The binder covers a surface of the bacterial Immunity protein 10 made mostly of strands, bordered by loops and part of a helix. This surface mixes hydrophobic and aromatic side chains with small polar groups and charges of both signs.

Target sequence: MEEIAFKAKVITATKSSKDNYYMVGLADDEYNYEKYILFQRPIKLDKDDDPEADSNGLYAECNGDVCYNGCRAATLTSQSFRFEFDDSIIVVDVTDVKIGKRFIAYSREIFKELLKLPDNSIL

Starting minibinder, 89 residues: GRRANILKPPGYHPIAVIVESDDDDEDRDVDFDVRFRPDDADEDFSVSFTIPYRDLDIEADDDGDLEVTVSVRAYGYDLSFTIQEDDLN

This is the structural model for those sequences.
């Protein structure tokens, strides 16, 4: 079981109707990041593809490693955003960034039932 | 100053986009400072430019949210990225 941990200095939440995605991302620096993780999910599913096809799936990228449909859980608290994969856990300290309503809203669209919010004070 | 998209899938994508504007009116200029890393390069590039707010490509999505699409060519690369209009304020 590999564990990756870093402190976020920047977060992003983006929606692109033209490119058909929601995205959230966290990185340890604005420009010269060493560690980061980002997720994307299509706004509209391609009905001609299976739901688990890469085109309809949950895209994840962490430090250059790409994974489709590999995230099993995403837990967001006021202290951390924790992501569980089959062979790894990524823990991002979020105490230095402001988790706004847009970031939470897009996280709900991206992770759906995988998103856990055990501390309602984040809301 | 404003922070926008920091991470994109591989390719000619912005790594970070910094957006600044002087005020909220329609006559304002919007300053962009874009950093990106092409897949075929081992270094980062930066480009800075200004677009008057009224010249921005602003479109509403299905939910009524305003998205700004920015396209620029720099160092022989074509860049395109999307930010939310309220990131300009």
């Amino acid at each position: 079981m590999e564990e990756i941990a870093f402190k976020a200095k920047v977060i992003t939440a983006t929606k692109s109707s033209k490119d058909n995605y929601y995205m959230v991302g966290l990185a340890d620096d604005e420009y010269n990041y060493e560690k980061y993780i980002l997720f994307q999910r299509p706004i509209k599913l391609d009905k001609d593809d299976d739901p688990e096809a890469d085109s309809n799936g949950l895209y994840a990228e962490c430090n250059g490693d790409v994974c489709y449909n590999g995230c099993r859980a995403a837990t967001l608290t006021s202290q951390s955003f924790r992501f569980e994969f089959d062979d790894s856990i990524i823990v991002v300290d979020v105490t230095d960034v402001k988790i706004g309503k847009r970031f939470i809203a897009y996280s709900r669209e991206i992770f759906k039932e995988l998103l856990k919010l055990p501390d309602n004070s984040i809301l | 100053g404003r922070r926008a998209n920091i991470l994109k899938p591989p390719g000619y994508h912005p790594i970070a986009v910094i957006v600044e504007s002087d005020d909220d009116d329609e006559d304002r200029d919007v300053d962009f400072d874009v950093r990106f890393r092409p897949d075929d390069a081992d270094e980062d590039f930066s480009v800075s430019f200004t677009i008057p707010y009224r010249d921005l490509d602003i479109e509403a999505d299905d939910d009524g949210d305003l998205e700004v699409t920015v396209s620029v060519r720099a160092y022989g690369y074509d860049l395109s990225f999307t930010i939310q209009e309220d990131d300009l304020n």

At the outset, binder Leu7 rests on target Leu26, Ala27 and Tyr33, while binder Ala16, Ile18 and Arg35 gather around target Tyr31. Several binder aspartates pair with target Lys15, Lys44 and Arg102. None of these binders has been made or assayed; structures and outcomes alike are computed.

## Trial 1: position 46

Would Ser46Asn, in the binder's fourth strand, tighten or loosen the grip on the target?

Result: Tighten it, by a large predicted margin, so this becomes the running best. Ser46 has no steady partner, whereas the longer Asn46 reaches target Tyr31 and hydrogen-bonds to it. The binder's first strand also settles differently: Arg2 and Ala4 meet target Glu30, and Asn5 meets target Thr12. The gain may owe more to this rearrangement than to the new bond.

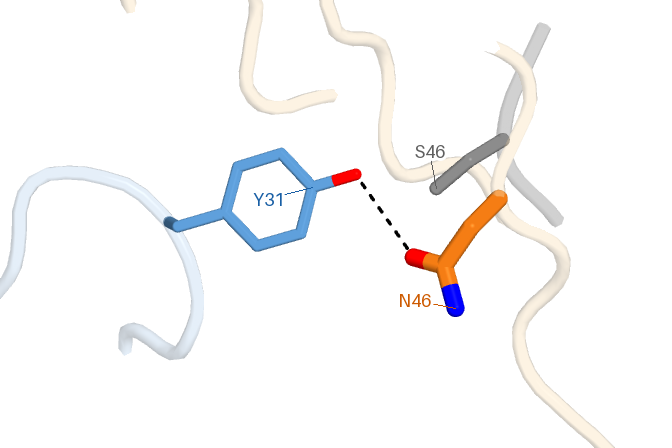
Ser46Asn, with the old side chain in gray, the new one in orange and target Tyr31 in blue. The close-ups each come from a single predicted structure, whose polar contacts are dashed; some don't hold up in repeat predictions, and the text doesn't count them.

## Trial 2: positions 2, 3 and 14

Would a variant with Arg2Gln, Arg3Tyr and Pro14Asn be preferred over the running best?

Result: No, the running best is predicted to bind far better. Gln2 gives up the salt bridge to target Glu30, while Tyr3 removes a positive charge near target Arg102. In the following loop, Asn14 touches target Tyr33 and Tyr36 but loses proline's contacts with Leu38 and Glu61. These losses plausibly outweigh any relief from repulsion.

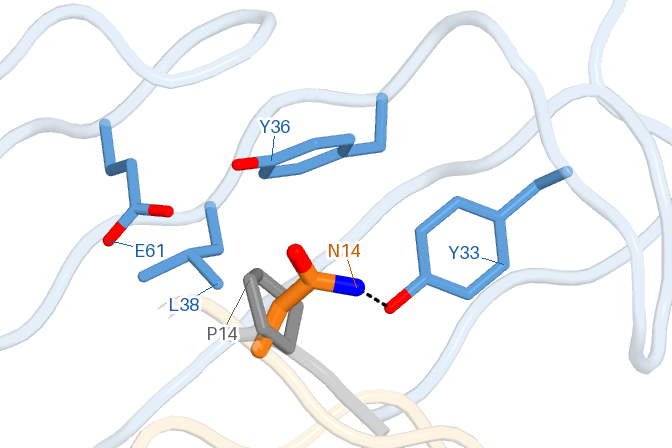
Pro14Asn beside target Tyr33, Tyr36, Leu38 and Glu61.

## Trial 3: positions 6, 35 and 82

What happens to binding with the strand replacements Ile6Trp, Arg35His and Thr82Ser?

Result: It is predicted to fall sharply. Trp6 keeps isoleucine's contacts and adds target Ile37 and Leu38, and His35 stays on target Tyr31 and Asn32. Ser82, however, loses threonine's backbone hydrogen bond to target Thr14 and its packing on Ser16. Serine favors strands less than threonine, and tryptophan may be too bulky, but neither effect is isolated.

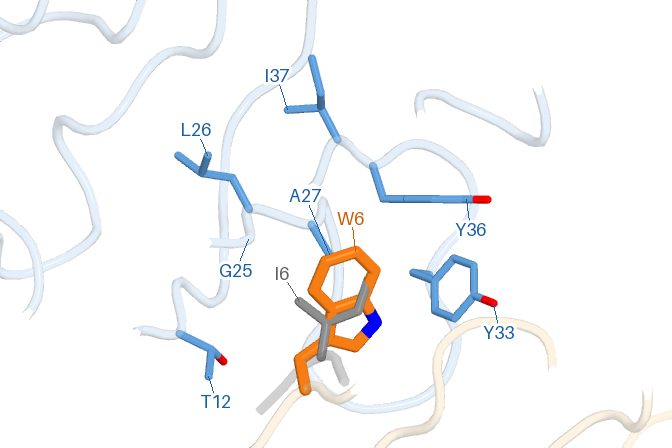
Ile6Trp among target Gly25, Ala27, Tyr33, Tyr36 and Ile37.

## Trial 4: positions 8, 61 and 86

Would Lys8His, Asp61Pro and Asp86Ala disrupt binding?

Result: Yes, modelled binding is badly disrupted. Each replacement removes a salt bridge: Lys8 to target Glu61, Asp61 to target Lys15, and Asp86 to target Arg102. His8 still hydrogen-bonds to target Glu61 and Pro61 touches target Ser17, but Ala86 finds no lasting partner. Lost charge pairing is a likely cause, and proline may also distort the binder's fifth strand.

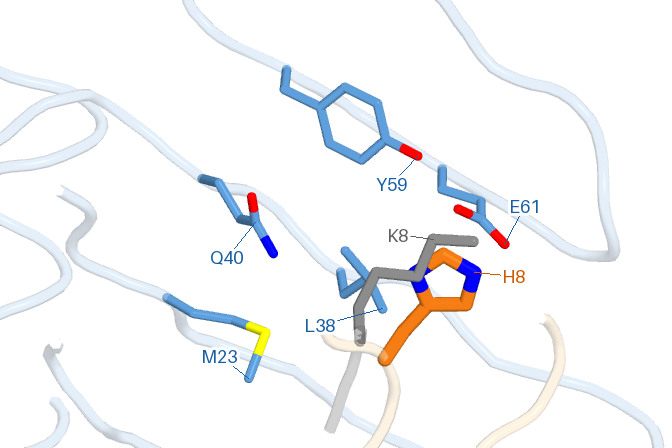
Lys8His near target Leu38, Gln40 and Glu61.

## Trial 5: position 86

Does the loop replacement Asp86Tyr damage binding?

Result: It does; predicted binding suffers greatly. Tyrosine lies against target Arg102 but cannot reproduce aspartate's salt bridge, and nearby binder Gln84 stops packing against target Thr14 and Arg102. Since this replacement comes alone, it suggests that the arginine on the target's helix needs a negative partner here.

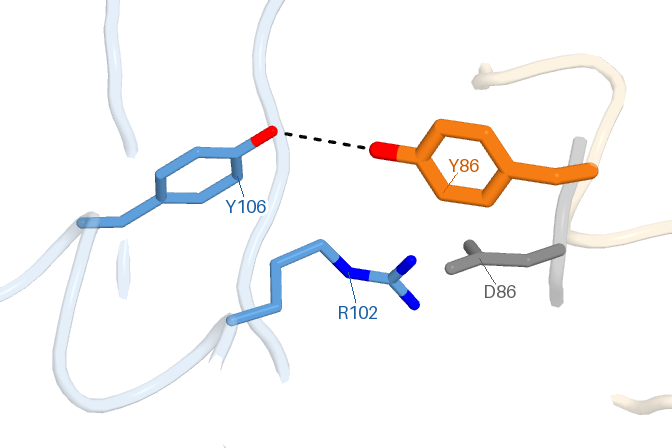
Asp86Tyr with target Arg102 and Tyr106.

## Trial 6: positions 5, 6 and 65

Do Asn5Leu, Ile6Phe and Asp65Glu together raise binding?

Result: They do, in the prediction, and all three enter the running best. Phe6 keeps isoleucine's backbone hydrogen bond to target Thr12 and its packing against Gly25, Ala27, Tyr33 and Tyr36, then adds Val10, Leu26 and Leu38. Binder Lys8, Pro10 and Pro14 also gain contacts.

Meanwhile, Leu5 loses a hydrogen bond to target Thr12, and Glu65 loses the salt bridge to target Lys15. A flat, nonpolar ring filling a hydrophobic patch is the likeliest explanation, though this trial cannot separate the three.

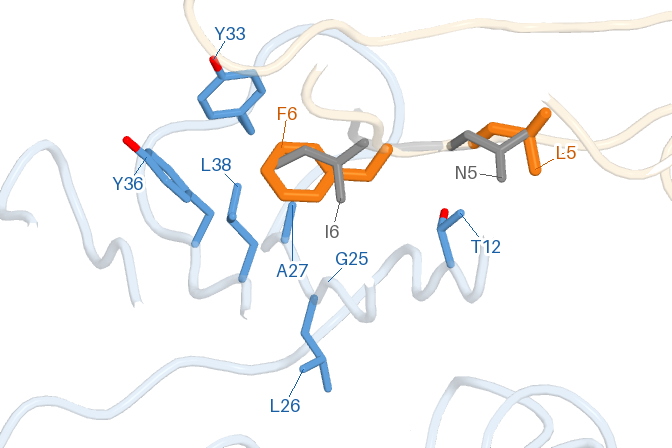
Ile6Phe and Asn5Leu with target Thr12, Leu26, Tyr33, Tyr36 and Leu38.

## Trial 7: positions 14, 67 and 84

Would Pro14Leu, Glu67Asp and Gln84Asp tighten or loosen the grip?

Result: Loosen it greatly, as modelled. The shorter Asp67 loses glutamate's hydrogen bonds to target Ser17. Asp84 trades hydrogen bonds with target Thr14 and Lys15 for a salt bridge to Arg102. Leu14 keeps most of proline's contacts, but binder Phe6 slips off target Gly25, Leu26 and Tyr36. The new charge pair apparently cannot offset all this.

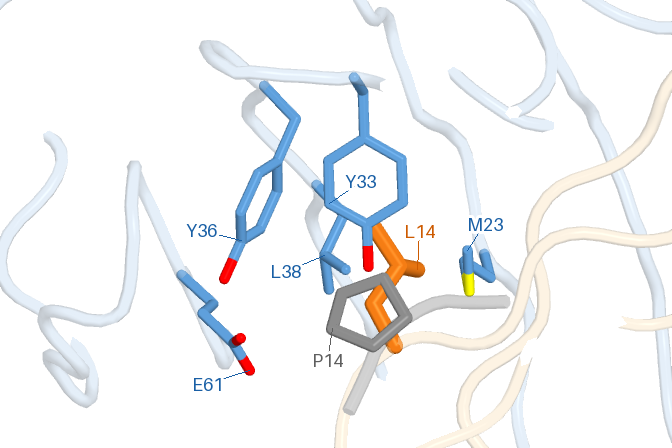
Pro14Leu beside target Tyr33, Tyr36, Leu38 and Glu61.

## Trial 8: position 46

Would the Asn46Trp variant be preferred over the running best?

Result: No; neither is predicted to bind better, and Asn46 stays. Tryptophan loses the hydrogen bond to target Tyr31 and only grazes that residue. The bond therefore seems dispensable in this design, and the local contacts do not explain asparagine's earlier advantage over serine.

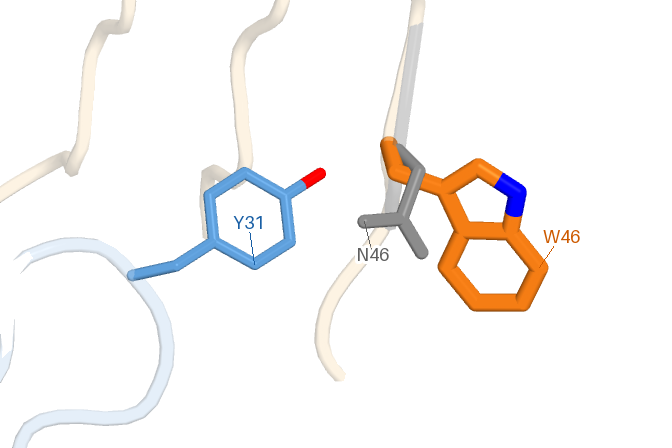
Asn46Trp next to target Tyr31.

## Trial 9: position 65

What happens to binding with Glu65Asp, in the binder's sixth strand?

Result: It is expected to stay put, and Glu65 remains. Glutamate only brushes target Tyr106, whereas aspartate restores the salt bridge to target Lys15. That lysine already pairs with binder Asp61 and Asp63, so another partner may add little. This reversal also suggests that the gain in trial 6 comes from position 5, position 6 or both.

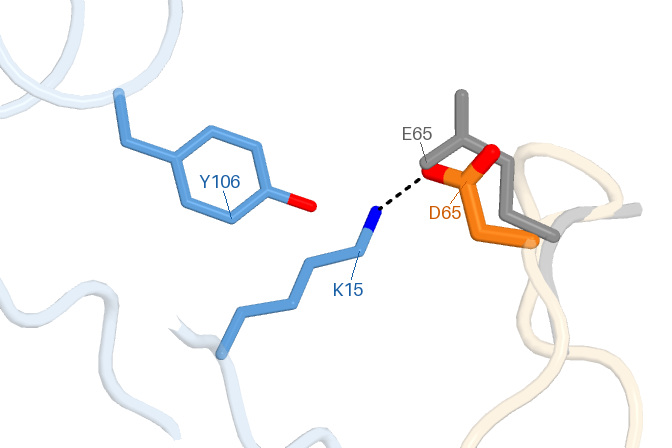
Glu65Asp with target Lys15 and Tyr106.

## Trial 10: positions 7, 16 and 33

Would the strand replacements Leu7Glu, Ala16Trp and Asp33Leu disrupt binding?

Result: Yes, computed binding drops steeply. Glu7 adds a hydrogen bond to target Thr14, while Leu33 loses one to target Tyr31. Where Ala16 touches only Tyr31, tryptophan spreads over target Ala27 and the loop from Asp29 to Tyr33. Yet binder Phe6 loses target Val10 and Leu26, and binder Thr82 loses its backbone bond to Thr14. The added bulk may push the binder out of position.

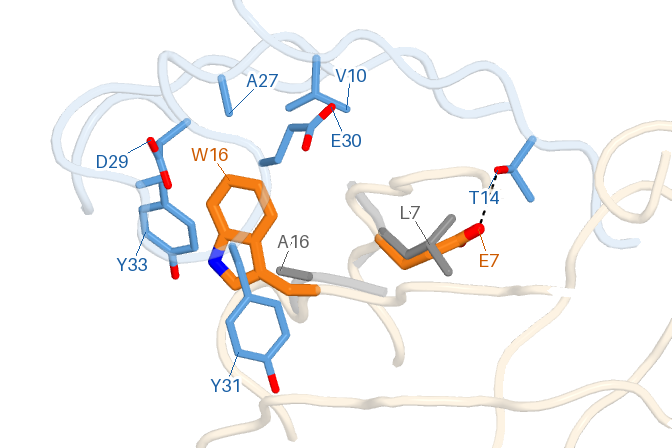
Ala16Trp and Leu7Glu with target Thr14, Ala27, Glu30, Tyr31 and Tyr33.

## Trial 11: position 7

Does Leu7Tyr, in the binder's first strand, damage binding?

Result: It does; predicted binding suffers. Tyrosine keeps leucine's contact with target Thr14 and adds Thr12. However, binder Phe6 loses target Leu26, Lys8 loses its backbone hydrogen bond to target Gln40, and Pro10 leaves target Asp19. The larger ring seems to fit at its neighbors' expense.

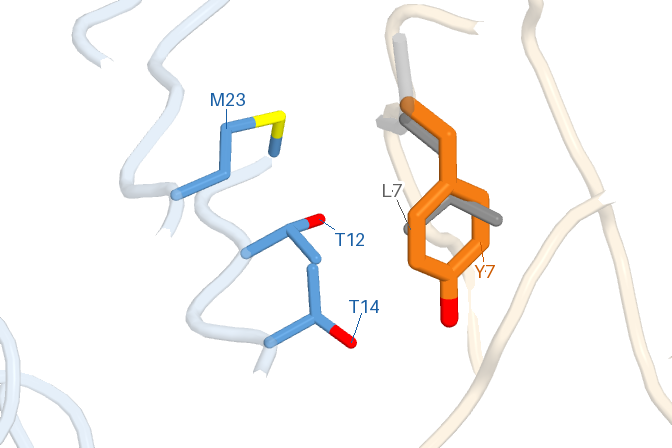
Leu7Tyr near target Thr12, Thr14 and Met23.

## Trial 12: position 84

Does Gln84Val, in the binder's seventh strand, raise binding?

Result: It doesn't; modelled binding is flat, and Gln84 stays. Valine still rests on target Arg102 but cannot make glutamine's hydrogen bonds to Thr14 and Lys15. Binder Thr82 also loses its backbone bond to Thr14. Binder Glu65 and Glu67 gain contacts with target Lys15, which may compensate.

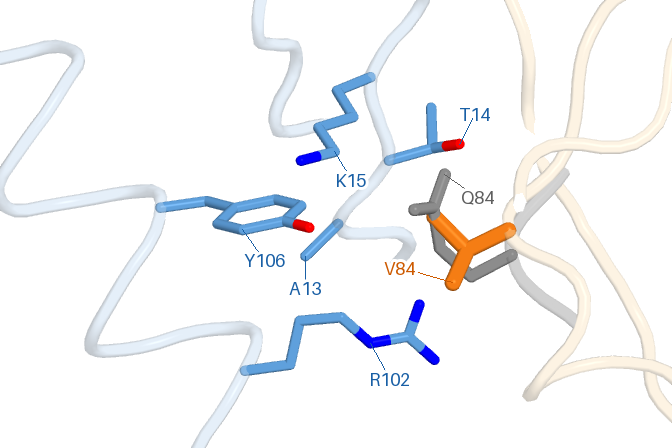
Gln84Val among target Thr14, Lys15 and Arg102.

## Trial 13: position 33

Would Asp33Ile, in the binder's third strand, tighten or loosen the grip?

Result: Neither, according to the prediction, so Asp33 is kept. Isoleucine still lies against target Tyr31 but lacks aspartate's hydrogen bond to it. The backbones of binder Val34 and Arg35 bond to that tyrosine instead, perhaps balancing this loss and that of hydrogen bonds to target Thr14.

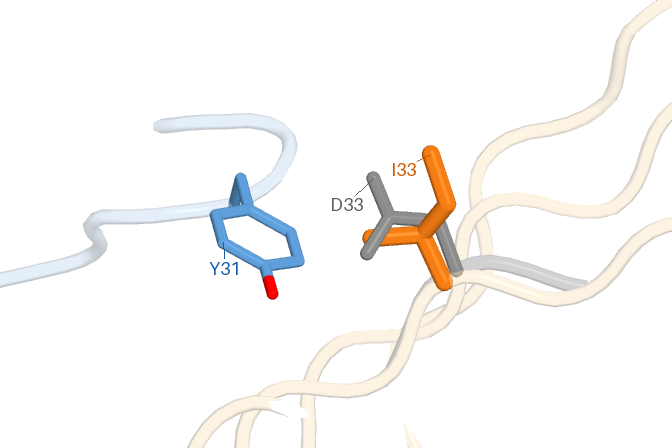
Asp33Ile beside target Tyr31.

## Trial 14: position 10

Would the Pro10Arg variant be preferred for engaging the target?

Result: No; predicted binding is about equal, and Pro10 stays. This loop proline touches target Asp19, but arginine forms no lasting contact despite its complementary charge. Proline's contact appears to matter little, and a nearby opposite charge does not guarantee a salt bridge.

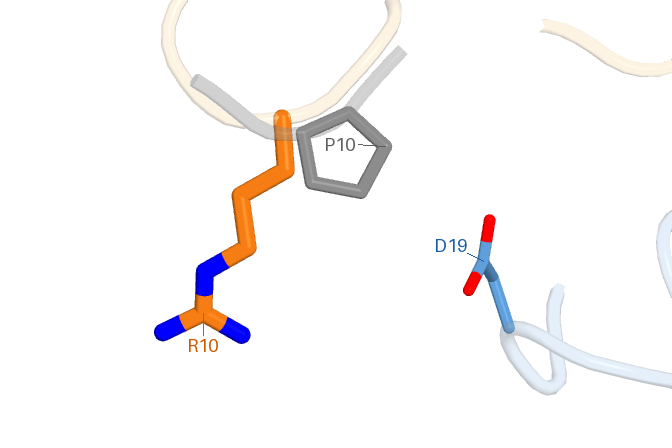
Pro10Arg with target Asp19.

## Trial 15: positions 6, 14 and 80

What happens to binding with Phe6Gln, Pro14Ile and Ser80Gln?

Result: It is predicted to go far down. The binder cannot be placed reliably, so its new contacts are unknown. In the running best, Phe6 and Pro14 both cover target Tyr33, Tyr36 and Leu38, while Ser80 hardly reaches target Lys18. A polar glutamine and a reshaped loop could undermine that shared hydrophobic anchor.

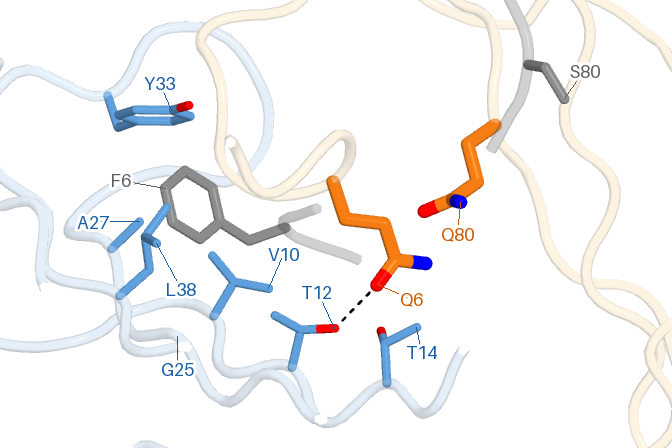
Phe6Gln and Ser80Gln with target Val10, Thr12, Thr14, Tyr33 and Leu38.

## Trial 16: positions 8, 46 and 82

Would Lys8His, Asn46Met and Thr82Leu disrupt binding?

Result: Yes, severely, in the prediction, and the arrangement of the complex is too uncertain to read. The replacements remove the lysine that pairs with target Glu61, the amide that bonds to target Tyr31 and the hydroxyl that bonds to target Ser16. Since position 46 tolerates tryptophan, suspicion falls more on the other two.

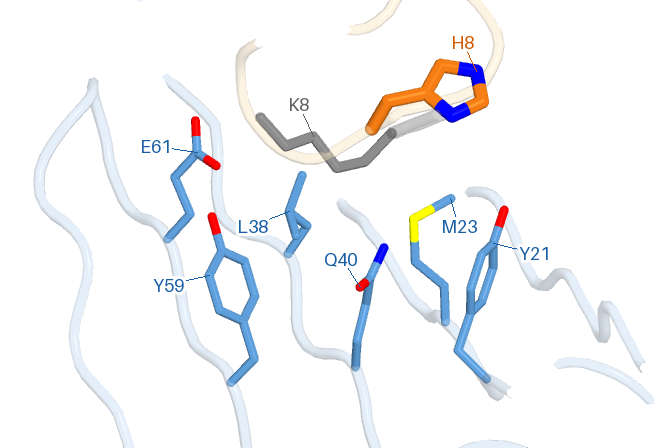
Lys8His with target Leu38, Gln40, Tyr59 and Glu61.

## Trial 17: position 6

Does Phe6Tyr damage binding to the target?

Result: It does; computed binding weakens. Tyrosine keeps the backbone hydrogen bond to target Thr12 and most of the ring's packing, but loses Val10 and Leu26. The only chemical difference is a hydroxyl, which may be costly to bury or may nudge the ring out of place.

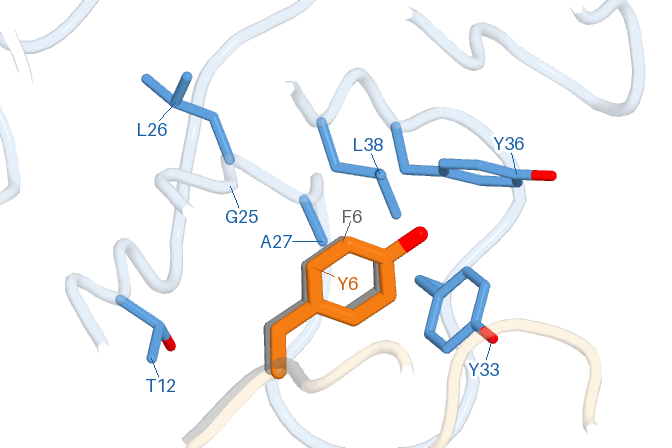
Phe6Tyr among target Thr12, Leu26, Tyr33, Tyr36 and Leu38.

## What this target wants

The overall best is the design from trial 6, carrying Asn5Leu, Ile6Phe, Ser46Asn and Asp65Glu. It is predicted to bind far better than the starting design, with a confidently modelled interface.

Final sequence: GRRALFLKPPGYHPIAVIVESDDDDEDRDVDFDVRFRPDDADEDFNVSFTIPYRDLDIEADDDGELEVTVSVRAYGYDLSFTIQEDDLN

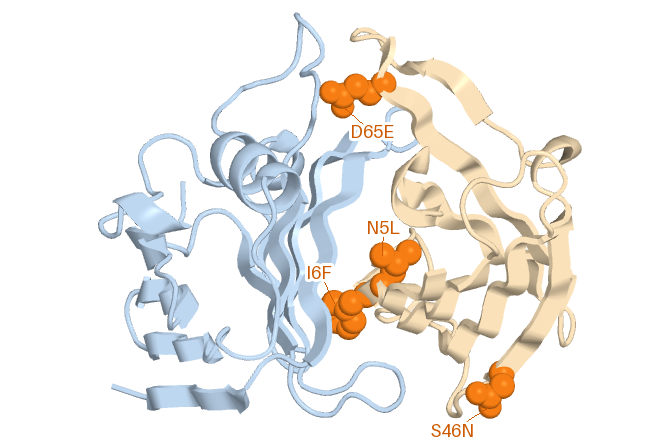
The whole final complex, with the target pale blue, the binder pale orange and the side chains that differ from the start as orange spheres.

The predictions favor a nonpolar ring at binder position 6, covering the target patch around Val10, Leu26, Tyr33, Tyr36 and Leu38 while its backbone bonds to Thr12. Phenylalanine does better there than tyrosine, as does leucine at position 7. Binder Pro14 shares the patch and seems worth keeping, although it is only ever replaced alongside other residues. Near target Tyr31, position 46 favors asparagine over serine and also accepts tryptophan.

Around this core, the predictions favor matched charges and polar groups, most clearly binder Asp86 against target Arg102. Combined replacements lend weaker support to Lys8 against target Glu61, Asp61 against target Lys15, and Glu67 and Thr82 along the target strand from Thr14 to Ser17. Binder positions 10, 33, 65 and 84 tolerate the single replacements tried.

The changes to avoid are those that put polar groups at position 6, remove the charge at position 86, or add bulk that gains local contacts while unseating Phe6.